Mutating a nanobody against a MutT protein

The target was the DNA mismatch repair protein MutT from Candidatus Woesearchaeota, possibly a single domain of it: MKYDNPIPTVDLVIEYEDGIVIIERAGTPKGYALPGGHVDYGESTETAAIREAKEETNLDVSNLKLIGVFSDPLRDSRGHRMSIAYSAKGMGELKRGSDAKTVQVYSLDQIPKLAFDHDDILMRYKQNENH

The starting binder was a 125-residue nanobody: QVQLQESGGGLVQPGGSLRLSCAASGFTVSDYYMGWFRQAPGKEREFVAASLVAIRATNYADSVKGRFTISTDNAKNTVYLQMNSLNSGDTAVYYCAAFEPGLYGALSASNYDYWGQGTQVTVSS

Predicted complex (target, then binder):
């Protein structure tokens, strides 16, 4: 018997060279987003975060800190997806993944409006950093 | 050309029930984020309930969970809000709202492009 469960995903606020790494989406819907993706069967959310960071930004990430779980059933119009969001420190050479149009570093006050509920993720990240 | 028309508001006693309707034209309700918001005098508009039928998802404000139900009749292109166990805190103008699914989620009123005129719900003892 199979249950109709939401899809777990991860998203990352990657700190890199005095800014935050932001992806410009190549596909539809167009826009800007945090790096992230699905958690694969058999991996932890931490492992998924490290893997997705490498795949989408070419960065090795460390110092993962949980920002929170973002689970509004309506956060993603493509289907019921939940996000386990991390902040992390990125090292290496920033390079876009094959699925992104661009990848760039933004200062925190210049980040464009982000897809899905990623602005809420960023807002909570900001609150945590002020402590 | 997009229009939303609410109906079904009125005066009701505490503990009573009402069903609000939102008839839509210019788009198919099952393909859109459909939401209900409310505004009491002197207060900001607040989220009540929303749905996206295409992904079989709904969400409700904590203050209405278990008492209110959003539903859709695709044949009539109409969205409903069934309100049970009403109390004085539910007194407000109720608005139907909609926007085409895309990049953003359904909880913020600022994401909704289309709004009805509102229907008054008054709960009095």
């Amino acid at each position: 018997m199979k249950y109709d469960n939401p899809i777990p995903t991860v998203d990352l606020v990657i700190e890199y060279e005095d800014g935050i790494v932001i992806i410009e989406r190549a596909g539809t819907p167009k826009g800007y987003a945090l790096p992230g993706g699905h958690v694969d069967y058999g991996e932890s959310t931490e492992t998924a975060a490290i893997r997705e960071a490498k795949e989408e930004t070419n960065l090795d990430v460390s110092n993962l800190k949980l920002i929170g779980v973002f689970s509004d059933p309506l956060r993603d119009s493509r289907g019921h997806r939940m996000s386990i969001a991390y902040s992390a420190k990125g090292m290496g050479e920033l390079k876009r993944g094959s699925d992104a149009k661009t990848v760039q570093v933004y200062s925190l006050d210049q980040i464009p409006k982000l897809a899905f509920d990623h602005d809420d993720i960023l807002m909570r990240y900001k609150q945590n950093e002020n402590h | 050309q997009v229009q939303l028309q609410e109906s079904g508001g009125g005066l009701v006693q505490p503990g009573g029930s009402l069903r609000l309707s939102c008839a839509a034209s210019g788009f198919t309700v099952s393909d859109y984020y459909m939401g209900w918001f409310r505004q009491a005098p002197g207060k900001e508009r607040e989220f009540v309930a929303a749905s996206l039928v295409a992904i079989r998802a709904t969400n409700y404000a904590d203050s209405v969970k278990g008492r209110f139900t959003i539903s859709t009749d695709n044949a009539k292109n109409t969205v409903y809000l069934q309100m049970n166990s009403l109390n004085s805190g539910d007194t407000a103008v109720y608005y139907c709202a909609a926007f085409e699914p895309g990049l953003y989620g359904a909880l913020s009123a600022s994401n909704y492009d289309y709004w009805g005129q509102g229907t008054q719900v008054t709960v009095s003892s």

The site lay mainly in the target's loops. The binder's CDR1 and CDR2 loops gathered around target D72 to G79, while CDR3 also reached target P29 and K113 to F116. Numbering is sequential along each chain and follows no antibody scheme. All structures and binding effects were computed, not measured.

The first candidate, T to Q at position 58 with L to A at position 103, was predicted to strengthen binding. Binder residue 58 only grazed target P73 and L74 in either form. The smaller A103 lost target G31 but kept P29, A115 and a backbone hydrogen bond to F116, suggesting that leucine's bulk was unnecessary. Neither mutation could be credited alone, and both entered the working design.

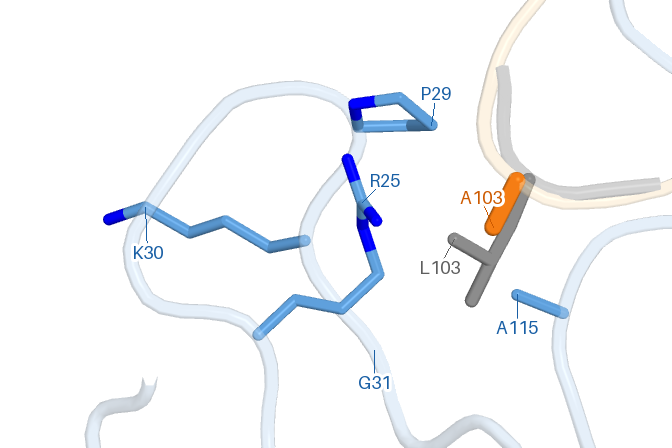
L to A at position 103, with the old side chain gray, the new one orange, and target residues including P29, G31 and A115 blue. Only one of the repeated predictions is pictured each time, with dashes for its possible hydrogen bonds; a bond that most other predictions lack is treated as absent in the text.

In a word, the prediction for V to A at position 53 with N to D at position 111 was neutral. Binder residue 53 had no stable contact either way. D111 lost asparagine's hydrogen bond to target K113, which apparently mattered little. The working design stayed as it was.

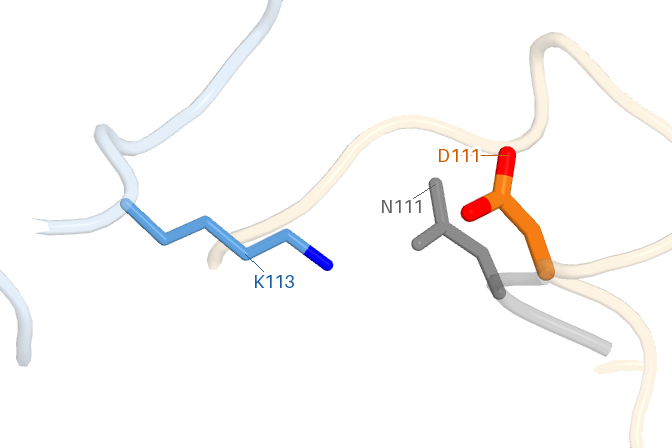
N to D at position 111, beside target K113.

Combining Y to F at position 33, P to A at position 101, G to F at position 102 and Y to F at position 104 greatly reduced predicted affinity. Binder F33 still lay against target L74 and S77 but, lacking a hydroxyl, no longer hydrogen-bonded to their backbone. A backbone bond to target S77 passed from binder residue 102 to 101, and F104 kept its packing. The missing hydroxyl at 33 was a plausible cause, though not an isolated one.

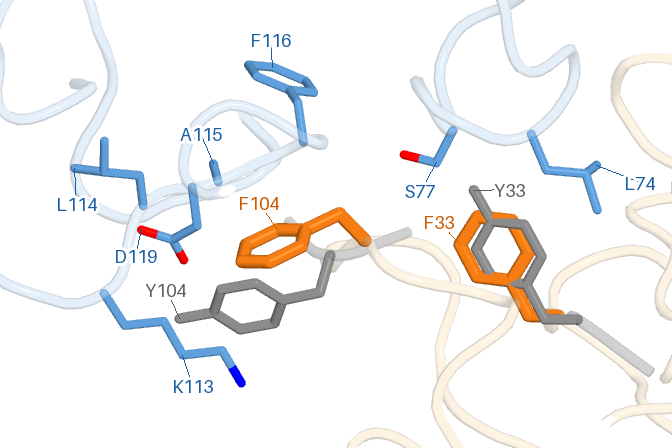
Y to F at positions 33 and 104, with target L74, S77 and K113 to F116.

With N to K at position 59 and L to Y at position 107, the binder's engagement was expected to be impaired. K59 replaced a hydrogen bond to target D72 with a salt bridge and lost target P73, while Y107 added a hydrogen bond to that same aspartate. These seemingly favorable contacts did not explain the decline.

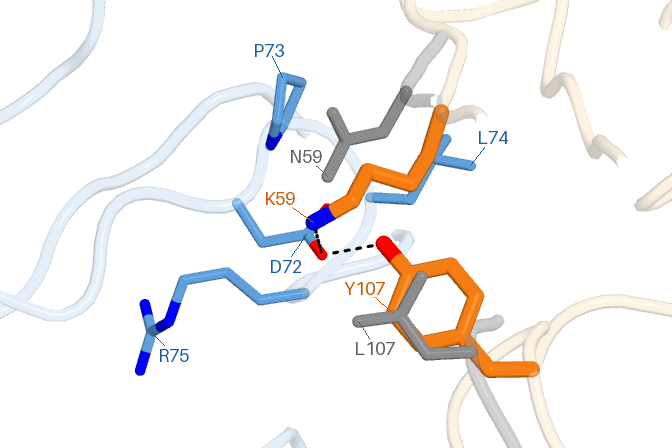
N to K at position 59 and L to Y at position 107, around target D72 to R75.

Changing Y to H at position 33 and Y to S at position 104 weakened modelled binding. H33 kept its packing against target S77 but lost L74 and both hydrogen bonds. Little S104 gave up tyrosine's contacts with target K113 to A115. Either large ring may have supplied reach that its replacement lacked.

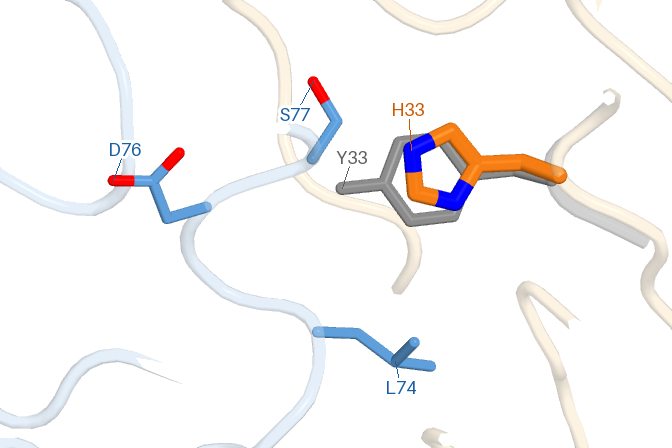
Y to H at position 33, near target L74, D76 and S77.

For V to A at position 53, L to R at position 107, S to R at position 108 and A to P at position 109, the computed verdict was better. The new residues hardly met the target: R107 lost leucine's contact with target D72, and R108 only brushed target D120.

The gains appeared elsewhere. Binder Y104 now hydrogen-bonded to target D72 and lay against R75, F116 and D117, while binder P101 settled against target S77. Binder Y33 and G102 lost their hydrogen bonds to that serine, and A103 ceased to make stable contact. The mutations may have acted together by reshaping CDR3, and all four joined the working design.

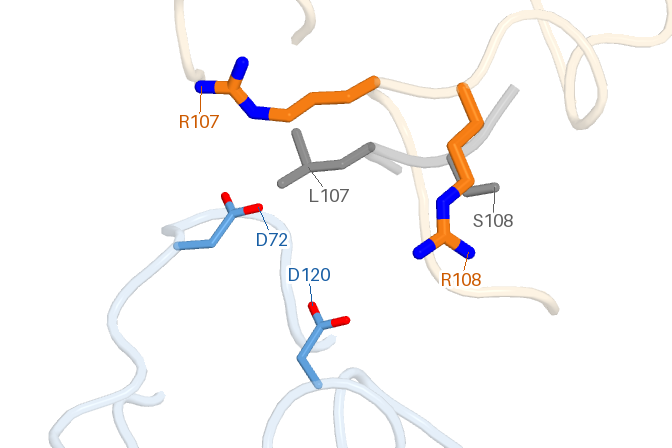
L to R at position 107 and S to R at position 108, with target D72 and D120.

The combination of Y to R at position 33, I to W at position 55, R to P at position 56 and Y to W at position 104 sharply reduced predicted affinity. The binder could not be placed reliably, so its new contacts were unknown. All four original residues had touched the target, including I55 against target S77 and G79, and R56 in a salt bridge with target D4.

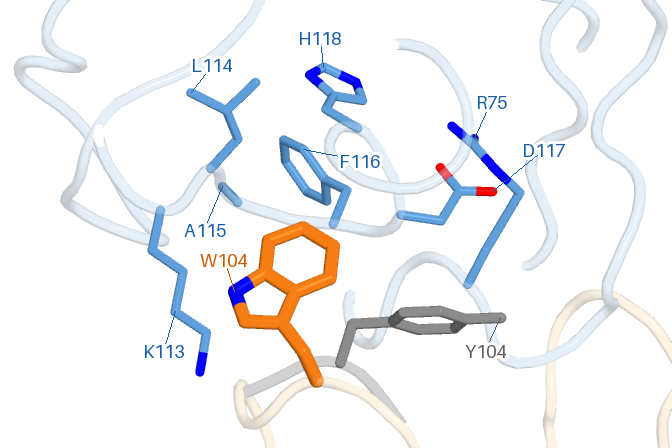
Y to W at position 104, laid onto the earlier design's pose near target R75, F116 and D117.

On taking L to N at position 52, I to Q at position 55, R to H at position 56 and A to Y at position 57, the binder was expected to engage far less well. No trustworthy pose emerged. Polar amides may have suited target S77 and G79 less than the hydrophobic originals did. Mostly uncharged histidine was probably a poor partner for target D4, and tyrosine may have crowded target P73.

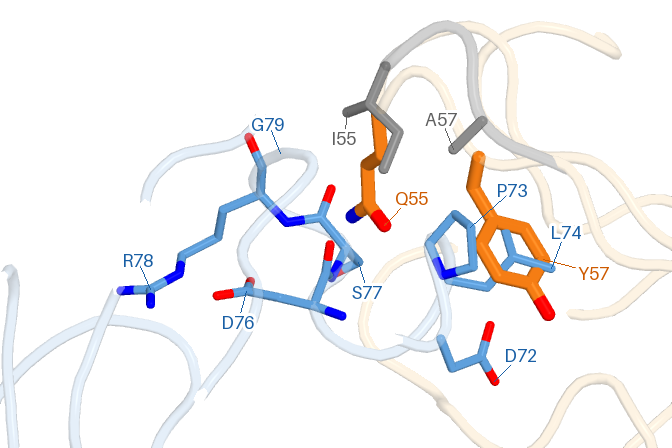
I to Q at position 55 and A to Y at position 57, laid onto the earlier design's pose near target P73, S77 and G79.

Mutating S to I at position 51 and L to T at position 52 greatly weakened predicted binding, and the pose was again uncertain. Binder S51 had skimmed target L74, and binder L52 had rested on target S77. Two side chains that branch close to the backbone may have distorted CDR2.

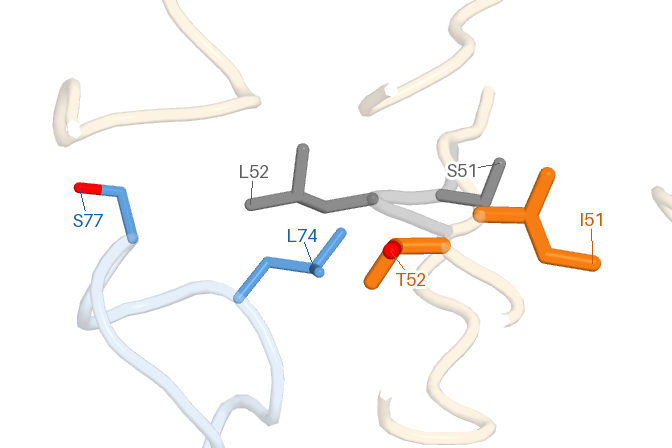
S to I at position 51 and L to T at position 52, beside target L74 and S77.

In short, E to D at position 100 with N to D at position 111 was predicted to be far worse. Neither position had stable target contacts before or after, but binder P101 lost its packing against target S77. Since D111 had appeared in a neutral candidate, shortening E100 was the likelier cause, although the working design had changed in between.

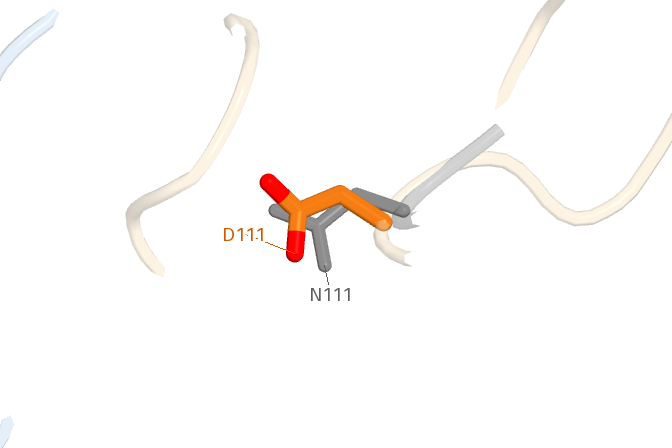
N to D at position 111, with no target residue close enough to draw.

Reverting Q to T at position 58 and A to L at position 103 reduced computed affinity. L103 touched target R25, P29, A115 and F116 and regained its backbone bond, but binder Y104 lost target D72, R75 and F116. Leucine's contacts seemed to come at the tyrosine's expense, though the two reversions were not separated.

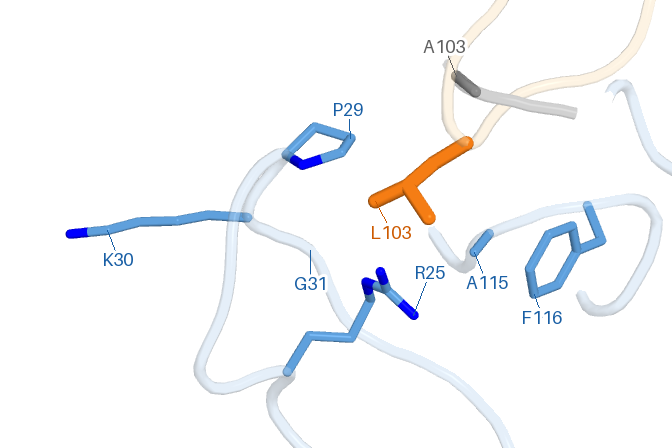
A to L at position 103 near target R25, P29 and F116, with the old binder laid onto the new pose.

With A to K at position 54, R to G at position 56, A to L at position 103 and P to A at position 109, engagement was expected to be severely impaired. G56 lost the salt bridge to target D4. L103 again bonded to target F116 while binder Y104 lost target D72 and R75. K54 only grazed the target, and residue 109 stayed clear of it. The lost salt bridge may have helped make this decline steeper than the preceding one.

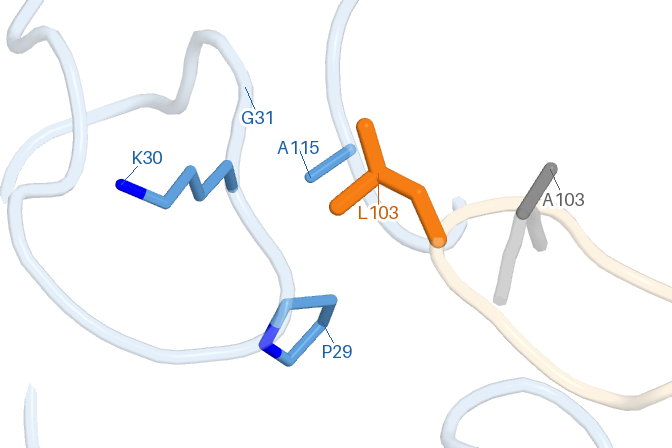
A to L at position 103 near target P29, K30 and A115, with the old binder laid onto the new pose.

Changing S to K at position 51 and A to K at position 54 left predicted binding about the same. The lysines only brushed target L74 and S77, respectively, and their flexible chains perhaps escaped toward solvent. Neither was kept.

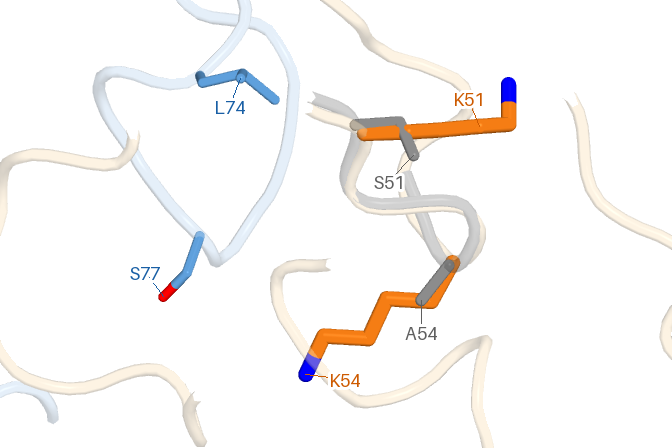
S to K at position 51 and A to K at position 54, with target L74 and S77.

For Y to G at position 33, A to P at position 50, I to T at position 55 and N to L at position 59, the computed verdict was far worse. No reliable pose was available to explain it. However, glycine had no ring to offer target L74, leucine could not reproduce asparagine's hydrogen bond to target D72, and proline may have strained the binder's backbone.

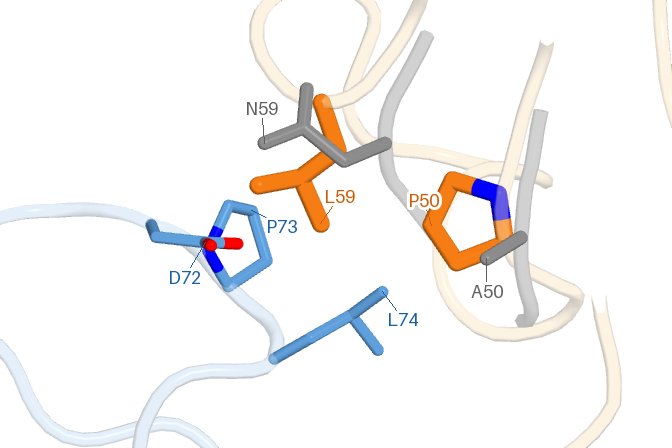
A to P at position 50 and N to L at position 59, laid onto the earlier design's pose near target D72 to L74.

The pairing of A to K at position 54 with S to D at position 110 was roughly neutral for predicted affinity. K54 again skimmed target S77, and binder residue 110 made no lasting contact in either form. This candidate was not adopted.

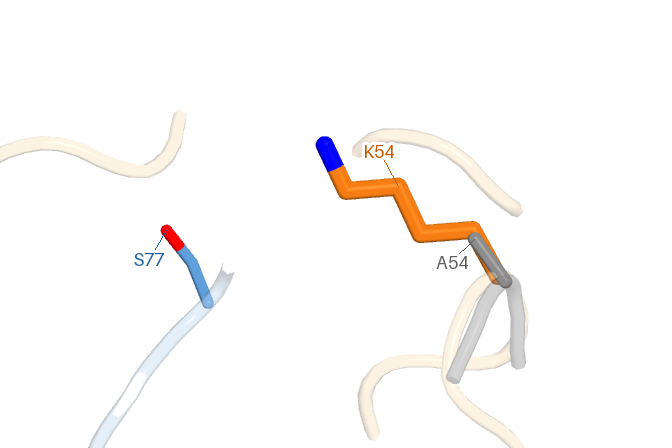
A to K at position 54, near target S77.

The best design was therefore the sixth candidate, carrying Q58 and A103 from the first along with its own A53, R107, R108 and P109. It was predicted to bind far better than the start, with moderate confidence in the modelled interface.

Its sequence was: QVQLQESGGGLVQPGGSLRLSCAASGFTVSDYYMGWFRQAPGKEREFVAASLAAIRAQNYADSVKGRFTISTDNAKNTVYLQMNSLNSGDTAVYYCAAFEPGAYGARRPSNYDYWGQGTQVTVSS

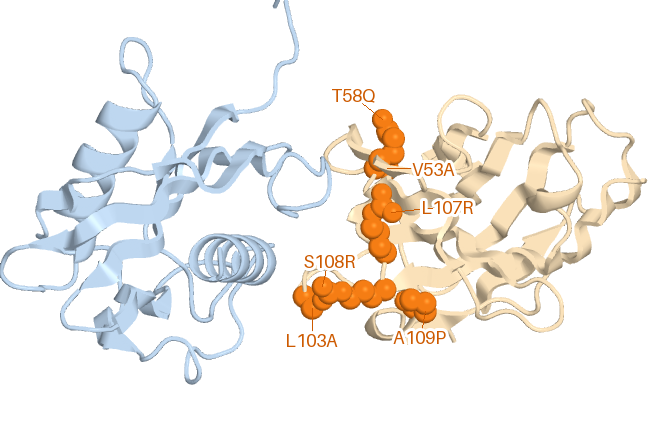
The whole final complex, with the target pale blue, the binder pale orange and side chains that differ from the start as orange spheres.

Overall, the predictions favored a binder that held the target's D72 to G79 loop from several sides. That meant tyrosine at 33 to pack against and hydrogen-bond to target L74, hydrophobic side chains at 52 and 55 against target S77 and G79, a small residue at 57 beside target P73, and arginine at 56 for target D4. Target D72 was best served by binder N59 and Y104, with binder P101 resting on target S77. Because mutations always came in groups, these preferences remained inferences.

The predictions tolerated charge at peripheral binder positions 51, 54 and 110. They disfavored candidates that replaced Y33 or the contacting CDR2 residues, shortened E100, or restored leucine at 103, even where that added contacts.